A tryptophan stands just before the two catalytic cysteines of thioredoxin, offering a broad aromatic face to an approaching partner. The target here is a thioredoxin from Pentapetalae, and the binder is a 78-residue minibinder. Every structure and outcome below is a computer prediction, untested by experiment.

Target sequence: MAEKSQVITCHTVQSWKQQLLKGKQSDKLIVVDFTAAWCGPCRAIAPVFVELAEKMSNVIFLKVDVDKLTTVAAEWGVSALPCFMFLKNGNVVDRFVGARKDALRKLVLHHA

Starting binder: QAALDVFESLSDEEKEEIGQKYMAKNRKRWQRRMIRRWERENGGDPDVPVYSSPEEFRELKDGMRRIAAEEAAERAAQ

Predicted structure:
């Protein structure tokens, strides 16, 4: 199978803003995983996020490490990890916290 | 807080730099607090989110604001 979507890790504010613009210009759902390397629950749900990214090529899946993009995490009110946000046209249409695998699957399918 | 106006007026890129400076000084303490809370209160259960208290989240934001104000004052003195 030739084509494969991947989780995009945002390493800079610039790349984060570029992905938000890409989603807005293409009218695609963006799903953001706010995470940290030391976060056990974040590691537990990461395979599901990767799986969904591989299956849902018309959805943009972003990963933001809150230790690296601290001001983005603070601006977006991320005080608990993992935090998943669902964006359309730069607006949050849904969010939840925790390694809730079924919620992640349901909400990606619902908003896609 | 006197530092709020400086930080909030910065570009996103300038804010990124401030956040990186804050975490260069504070990441181990921040990480340790959150992991210890998760282990103590929840036994390290991977189904439970890892969170900061309201006071800790405020401390993080205030720390970044303080760095921004210090740098603005330094620039104004030059």
């Amino acid at each position: 199978m030739a084509e494969k979507s991947q989780v995009i890790t945002c390493h800079t504010v610039q790349s984060w803003k570029q992905q938000l613009l890409k989603g807005k210009q293409s009218d695609k759902l963006i799903v953001v995983d706010f995470t940290a390397a030391w976060c056990g629950p974040c590691r537990a749900i990461a395979p599901v996020f990767v799986e969904l990214a591989e299956k849902m090529s018309n959805v943009i899946f972003l990963k933001v490490d809150v230790d690296k993009l601290t001001t983005v995490a603070a601006e977006w009110g991320v005080s608990a990890l993992p935090c998943f946000m669902f964006l359309k046209n730069g607006n949050v249409v849904d969010r939840f916290v925790g390694a809730r695998k079924d919620a992640l699957r349901k909400l990606v399918l619902h908003h896609a | 807080q006197a530092a709020l106006d400086v930080f909030e007026s910065l570009s996103d890129e300038e804010k990124e730099e401030i956040g990186q400076k804050y975490m260069a000084k504070n990441r181990k303490r921040w990480q340790r607090r959150m992991i210890r809370r998760w282990e103590r209160e929840n036994g390290g259960d991977p189904d439970v989110p890892v969170y900061s208290s309201p006071e800790e989240f405020r401390e993080l934001k205030d720390g970044m604001r303080r760095i921004a104000a210090e740098e603005a004052a330094e620039r104004a003195a030059q």

Each variant edits the template, the best binder so far, and is compared with it.

## Variant 1

Three edits come together: phenylalanine 7 to tryptophan, proline 49 to alanine and tyrosine 51 to arginine. The old residues touch the target's Thr71, Val97 and Gly98, and Ala80, respectively.

The combination is predicted to be advantageous and becomes the template. Those contacts persist, except with Gly98. Binder Lys15 gains a salt bridge to target Glu75, and binder Asp47 a backbone hydrogen bond to target Ala99. These additions may explain the gain, but no single edit can be credited.

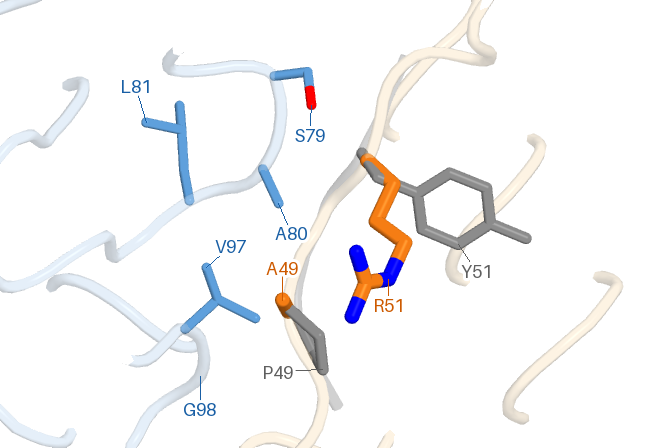
Proline 49 to alanine and tyrosine 51 to arginine near target Ala80, Val97 and Gly98, with old side chains gray, new ones orange and target residues blue. In every panel, a dashed line is a polar contact in that particular model; the description keeps to bonds found in a majority of the models.

## Variant 2

The edit is methionine 34 to glutamine, at a second-helix residue lying against target Trp38. The modelled interaction gets much weaker, and no reliable pose emerges. A polar amide probably covers the indole ring less well than methionine's flexible, nonpolar chain.

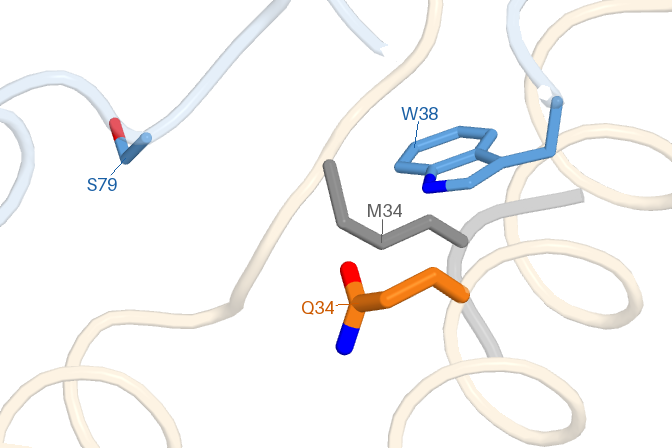
Methionine 34 to glutamine, with target Trp38 and Ser79.

## Variant 3

The same contact with target Trp38 is changed by methionine 34 to arginine. This is expected to reduce affinity sharply, and the binder's placement becomes uncertain. Arginine can stack on tryptophan, but both substitutions suggest that this spot prefers a nonpolar partner.

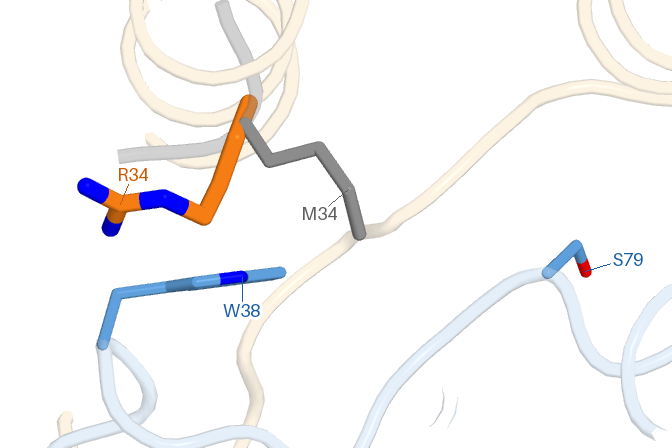
Methionine 34 to arginine, with target Trp38 and Ser79.

## Variant 4

Aspartate 12 to glutamine replaces a residue that touches target Val13 and forms a salt bridge with target Lys17. The edit is predicted to be tolerated, with no gain, so the template stays.

Gln12 still touches both and adds target Val72, while binder Glu13 takes over the salt bridge, perhaps compensating. A few contacts elsewhere, including the bond to target Ala99, are lost.

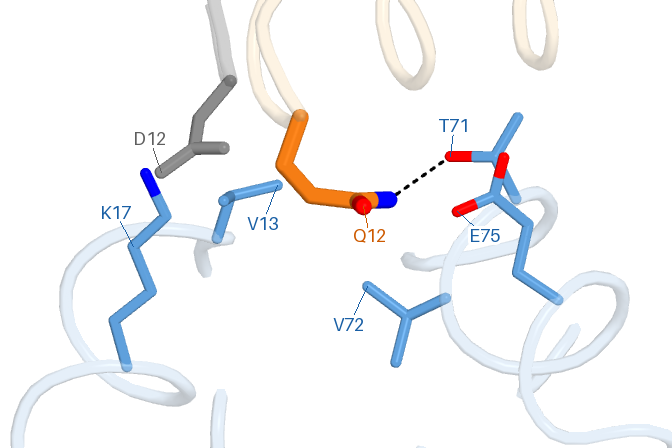
Aspartate 12 to glutamine, with target Val13, Lys17 and Val72.

## Variant 5

In the third helix, lysine 61 to arginine alters a residue that only grazes target Ala74. The modelled interaction gets weaker. Arginine's contact is just as marginal, so the contacts do not explain the loss.

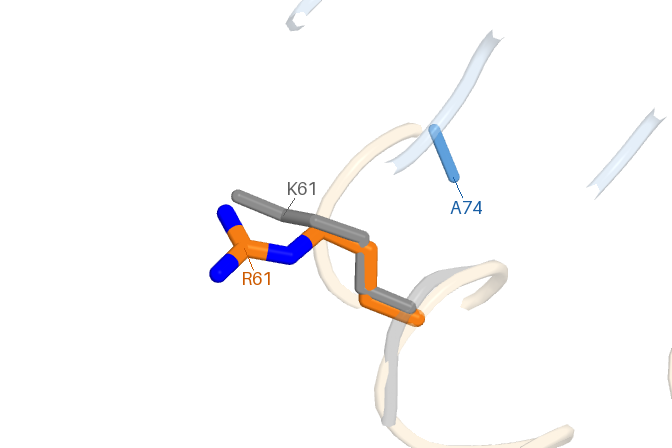
Lysine 61 to arginine, with target Ala74.

## Variant 6

Glutamate 16 to methionine replaces a residue that touches target Thr12 and Val13 and hydrogen-bonds to the backbone of Val13. The edit is predicted to be damaging. Methionine keeps both neighbours and reaches target Leu69, but the extra packing apparently cannot replace the carboxylate's polar interaction.

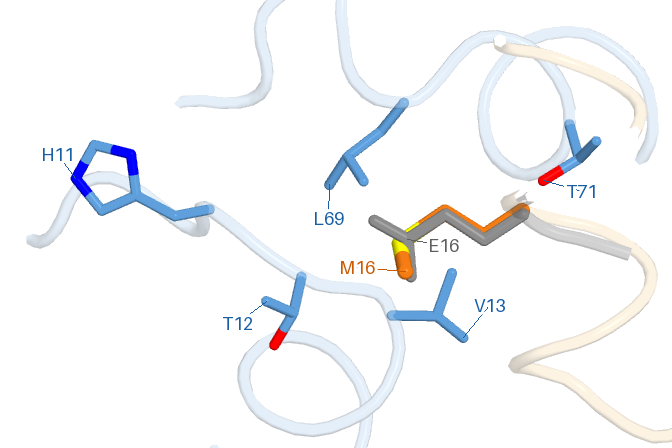
Glutamate 16 to methionine, with target Thr12, Val13 and Leu69.

## Variant 7

The binder's loop receives aspartate 45 to lysine, aspartate 47 to asparagine and arginine 51 to glutamine. In order, the originals brush target Pro41, bond to the Ala99 backbone and rest on Ala80.

Predicted affinity falls steeply, and the model finds no dependable pose. Altered loop charges may matter, but the edits' effects cannot be separated.

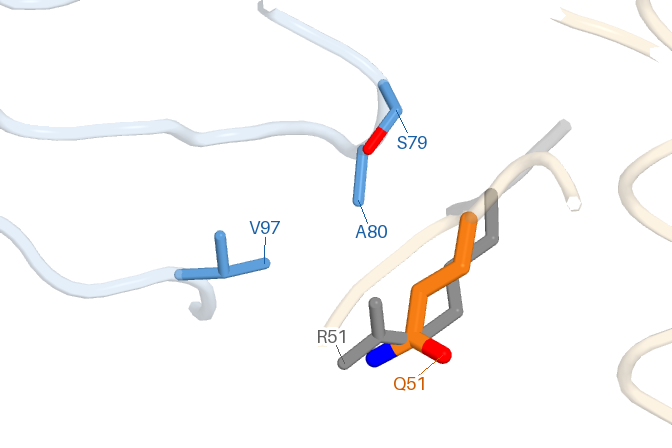
Arginine 51 to glutamine, with target Ser79, Ala80 and Val97.

## Variant 8

Arginine 27 to glutamine, methionine 34 to glutamine and arginine 51 to lysine change residues touching the target's Asp67, Trp38 and Ala80, respectively. The set is predicted to be severely damaging, leaving the pose unresolved. Gln34 does this alone, so little is learned about the other two edits.

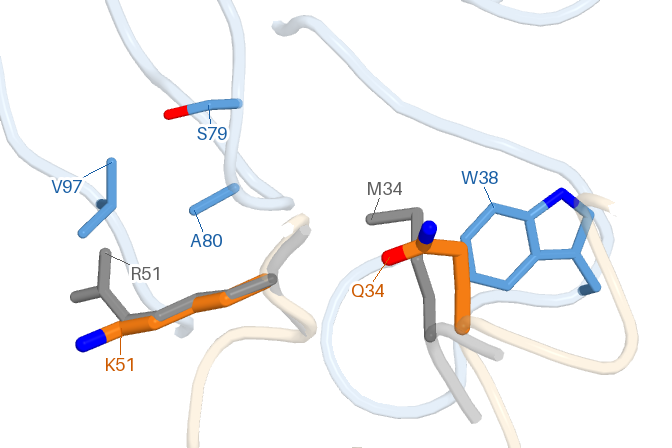
Arginine 51 to lysine and methionine 34 to glutamine, with target Trp38 and Ala80.

## Variant 9

Aspartate 47 to asparagine now appears alone, at the residue whose backbone bonds to target Ala99. Expected affinity is essentially unchanged, and the template is retained.

Asn47 loses the bond and only skims target Gly98 and Ala99. Neither bond nor charge seems essential, and this edit alone does not account for variant 7.

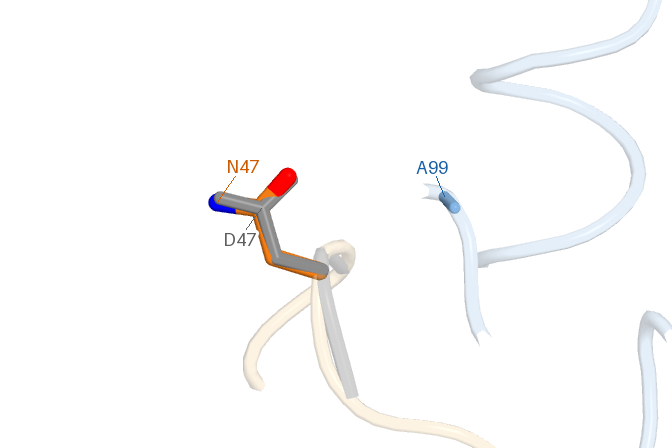
Aspartate 47 to asparagine, with target Ala99.

## Variant 10

Glycine 19 to leucine adds a side chain where the second helix makes faint contact with target Thr71. The modelled interaction gets far weaker, with no trustworthy pose. There is probably too little room for leucine.

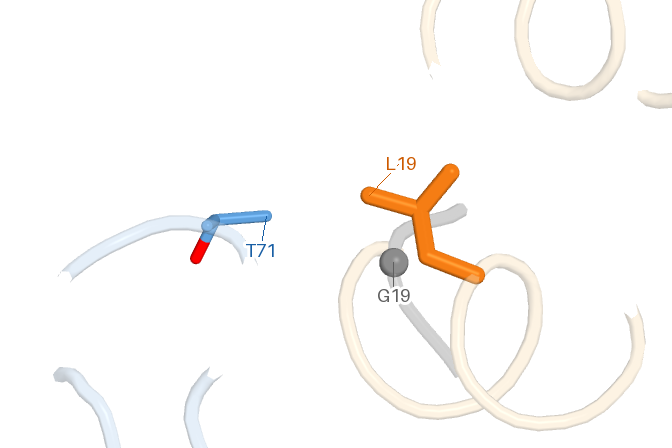
Glycine 19 to leucine, with target Thr71.

## Variant 11

This variant combines aspartate 12 to glutamate, isoleucine 35 to aspartate and lysine 61 to proline. On the target, the first original meets Val13 and Lys17, the second covers Trp38 and the third grazes Ala74.

A large reduction in affinity is expected, and no clear pose remains. A charge against the indole and a proline within a helix are both plausible causes, though neither is isolated.

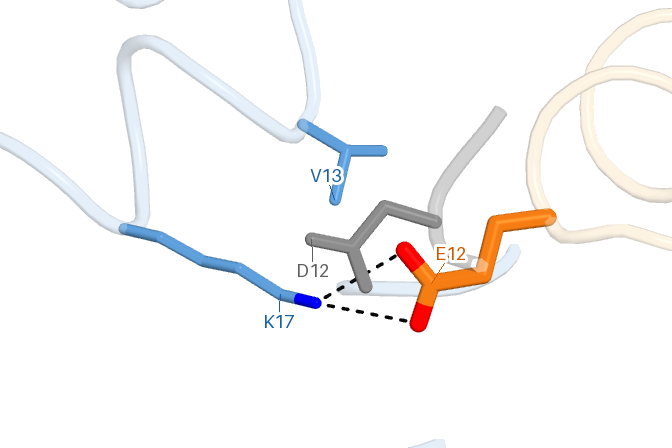
Aspartate 12 to glutamate, with target Val13 and Lys17.

## Variant 12

Phenylalanine 57 to alanine removes a third-helix ring that lies across target Ala74, Gly77, Val78 and Ser79. The edit is predicted to be highly damaging.

Alanine makes no lasting contact, and the binder's links to target Glu75 and Ala99 also disappear. The ring likely anchors the binder on this patch of small residues.

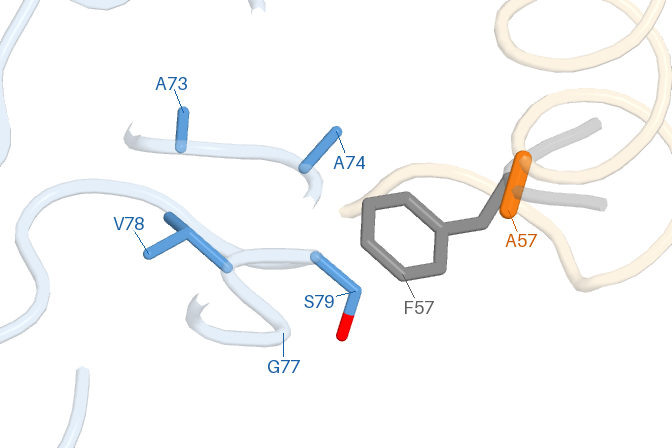
Phenylalanine 57 to alanine, with target Ala74, Gly77, Val78 and Ser79.

## Variant 13

Aspartate 47 to glutamate lengthens the loop residue that bonds through its backbone to target Ala99. The edit is expected to enhance affinity and enters the template.

That bond remains, while binder Glu16 loses its hydrogen bond to target Val13. The contacts offer no explanation for the gain.

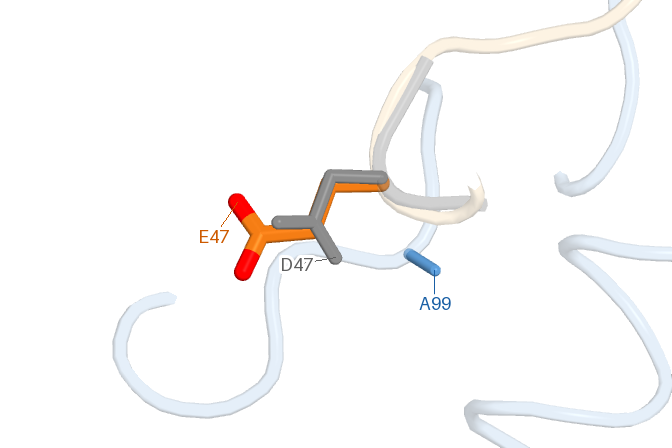
Aspartate 47 to glutamate, with target Ala99.

## Variant 14

Glutamine 31 to asparagine shortens a second-helix residue resting on target Trp38. The modelled interaction weakens greatly. Asn31 still touches the ring, so the cause is unclear, although asparagine's shorter reach and poorer helix propensity could contribute.

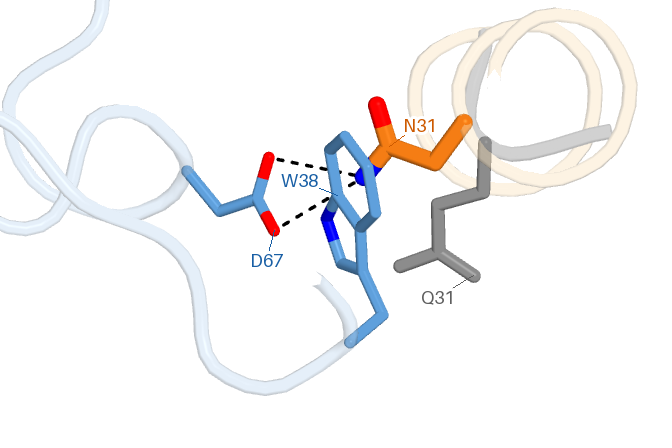
Glutamine 31 to asparagine, with target Trp38 and Asp67.

## Variant 15

Leucine 60 to tyrosine enlarges a third-helix residue in contact with target Thr70. The prediction is a strongly damaging change.

Yet Tyr60 keeps that contact, hydrogen-bonds to the Thr70 backbone and reaches target Ala74, while binder Glu16 and Met64 also gain contacts. These additions leave the loss unexplained; the bulkier ring may strain the fit.

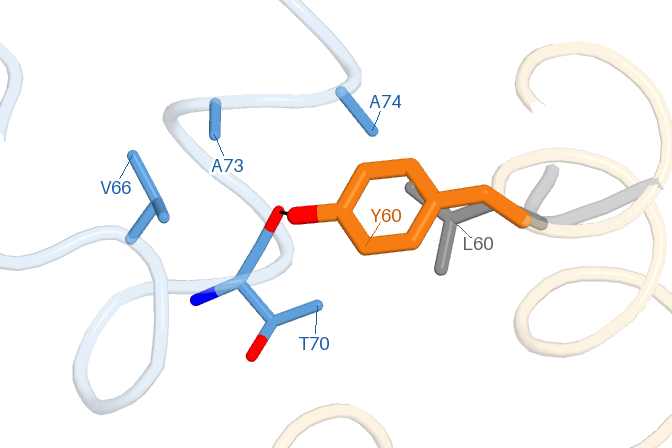
Leucine 60 to tyrosine, with target Thr70 and Ala74.

## Variant 16

Valine 48 to alanine trims a loop residue that scarcely meets target Pro41 and Gly98. The modelled interaction gets stronger, and the edit is carried forward.

Ala48 adds only a glancing contact with target Leu81. Removing the branched side chain may let the loop settle more easily.

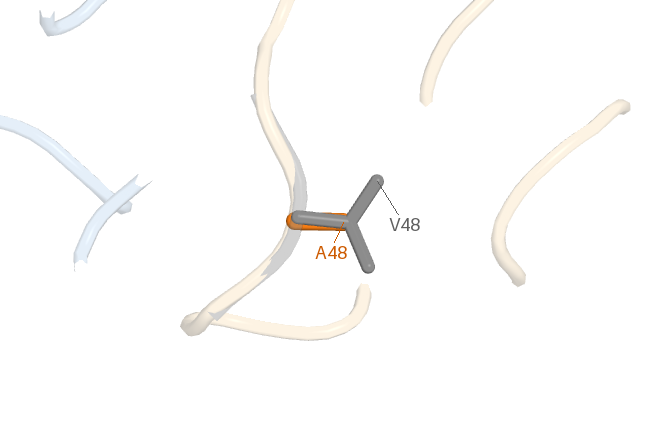
Valine 48 to alanine, with no target residue close enough to be drawn.

## Variant 17

The edits are lysine 15 to isoleucine, valine 50 to alanine and lysine 61 to glutamine. Lys15 pairs with target Glu75, and Lys61 brushes target Ala74. Val50 packs against target Trp38 and Pro41 and bonds to the Leu81 backbone.

Together they are expected to reduce affinity drastically, and the pose becomes unreliable. Losing the salt bridge or valine's nonpolar bulk could each contribute.

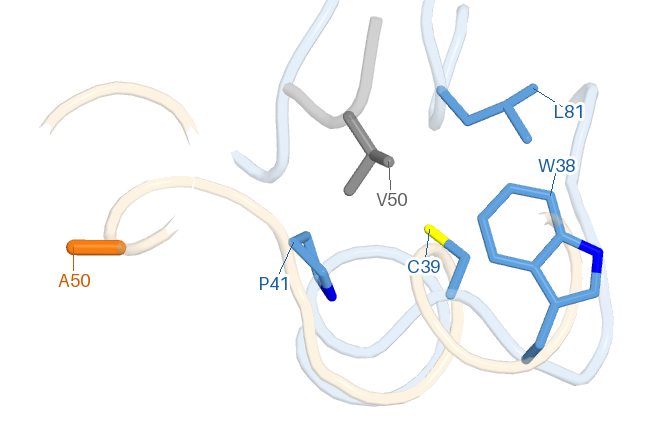
Valine 50 to alanine, laid onto the template's pose, with target Trp38, Pro41 and Leu81.

## Variant 18

Aspartate 12 to tyrosine accompanies glutamate 47 to isoleucine and methionine 64 to serine. Asp12 meets target Val13 and Lys17, Glu47 bonds to target Ala99, and Met64 lightly touches target Thr70, Thr71 and Ala74.

The trio is predicted to be very damaging, with no convincing pose. Two acidic groups vanish and a helix residue shrinks, but no one cause can be singled out.

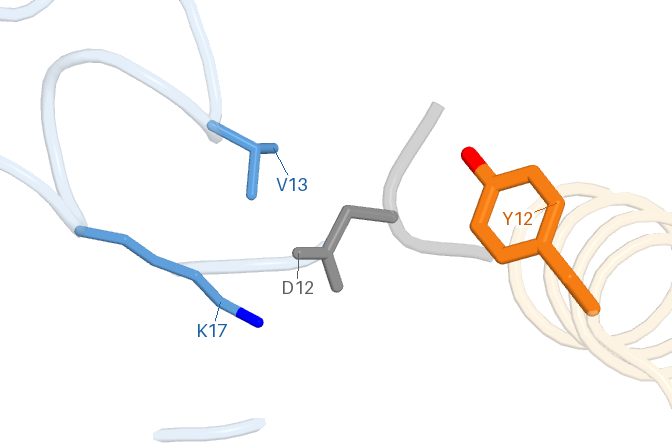
Aspartate 12 to tyrosine, laid onto the template's pose, with target Val13 and Lys17.

## What the target wants

The best design is variant 16, carrying Trp7, Glu47, Ala48, Ala49 and Arg51. Its modelled interaction is far stronger than the starting binder's, and its interface is predicted with confidence.

Final binder: QAALDVWESLSDEEKEEIGQKYMAKNRKRWQRRMIRRWERENGGDPEAAVRSSPEEFRELKDGMRRIAAEEAAERAAQ

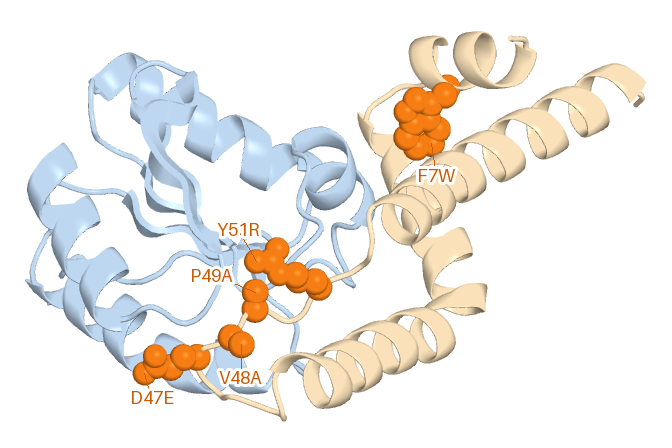
The final complex, with the target pale blue, the binder pale orange and side chains that differ from the start as orange spheres.

The predictions favor surrounding target Trp38 with the binder's nonpolar Met34, Ile35 and Val50 and its long amide, Gln31. They also favor an aromatic ring at binder position 57 over the target's Ala74 to Ser79 stretch. Single edits support positions 31, 34 and 57 directly.

The binder's loop attaches through backbone hydrogen bonds from Glu47, Val50 and Ser52 to target Ala99, Leu81 and Ser79, and fares best with glutamate at 47 and a small residue at 48. Near target Val13, binder position 16 prefers glutamate to methionine. Binder Asp12 and Lys15 complement target Lys17 and Glu75, although position 12 also accepts glutamine.

In the binder, the predictions argue against polar or charged replacements at 34, a shorter amide at 31, a small residue at 57, arginine at 61, and added bulk at 19 or 60, even when that bulk brings new contacts.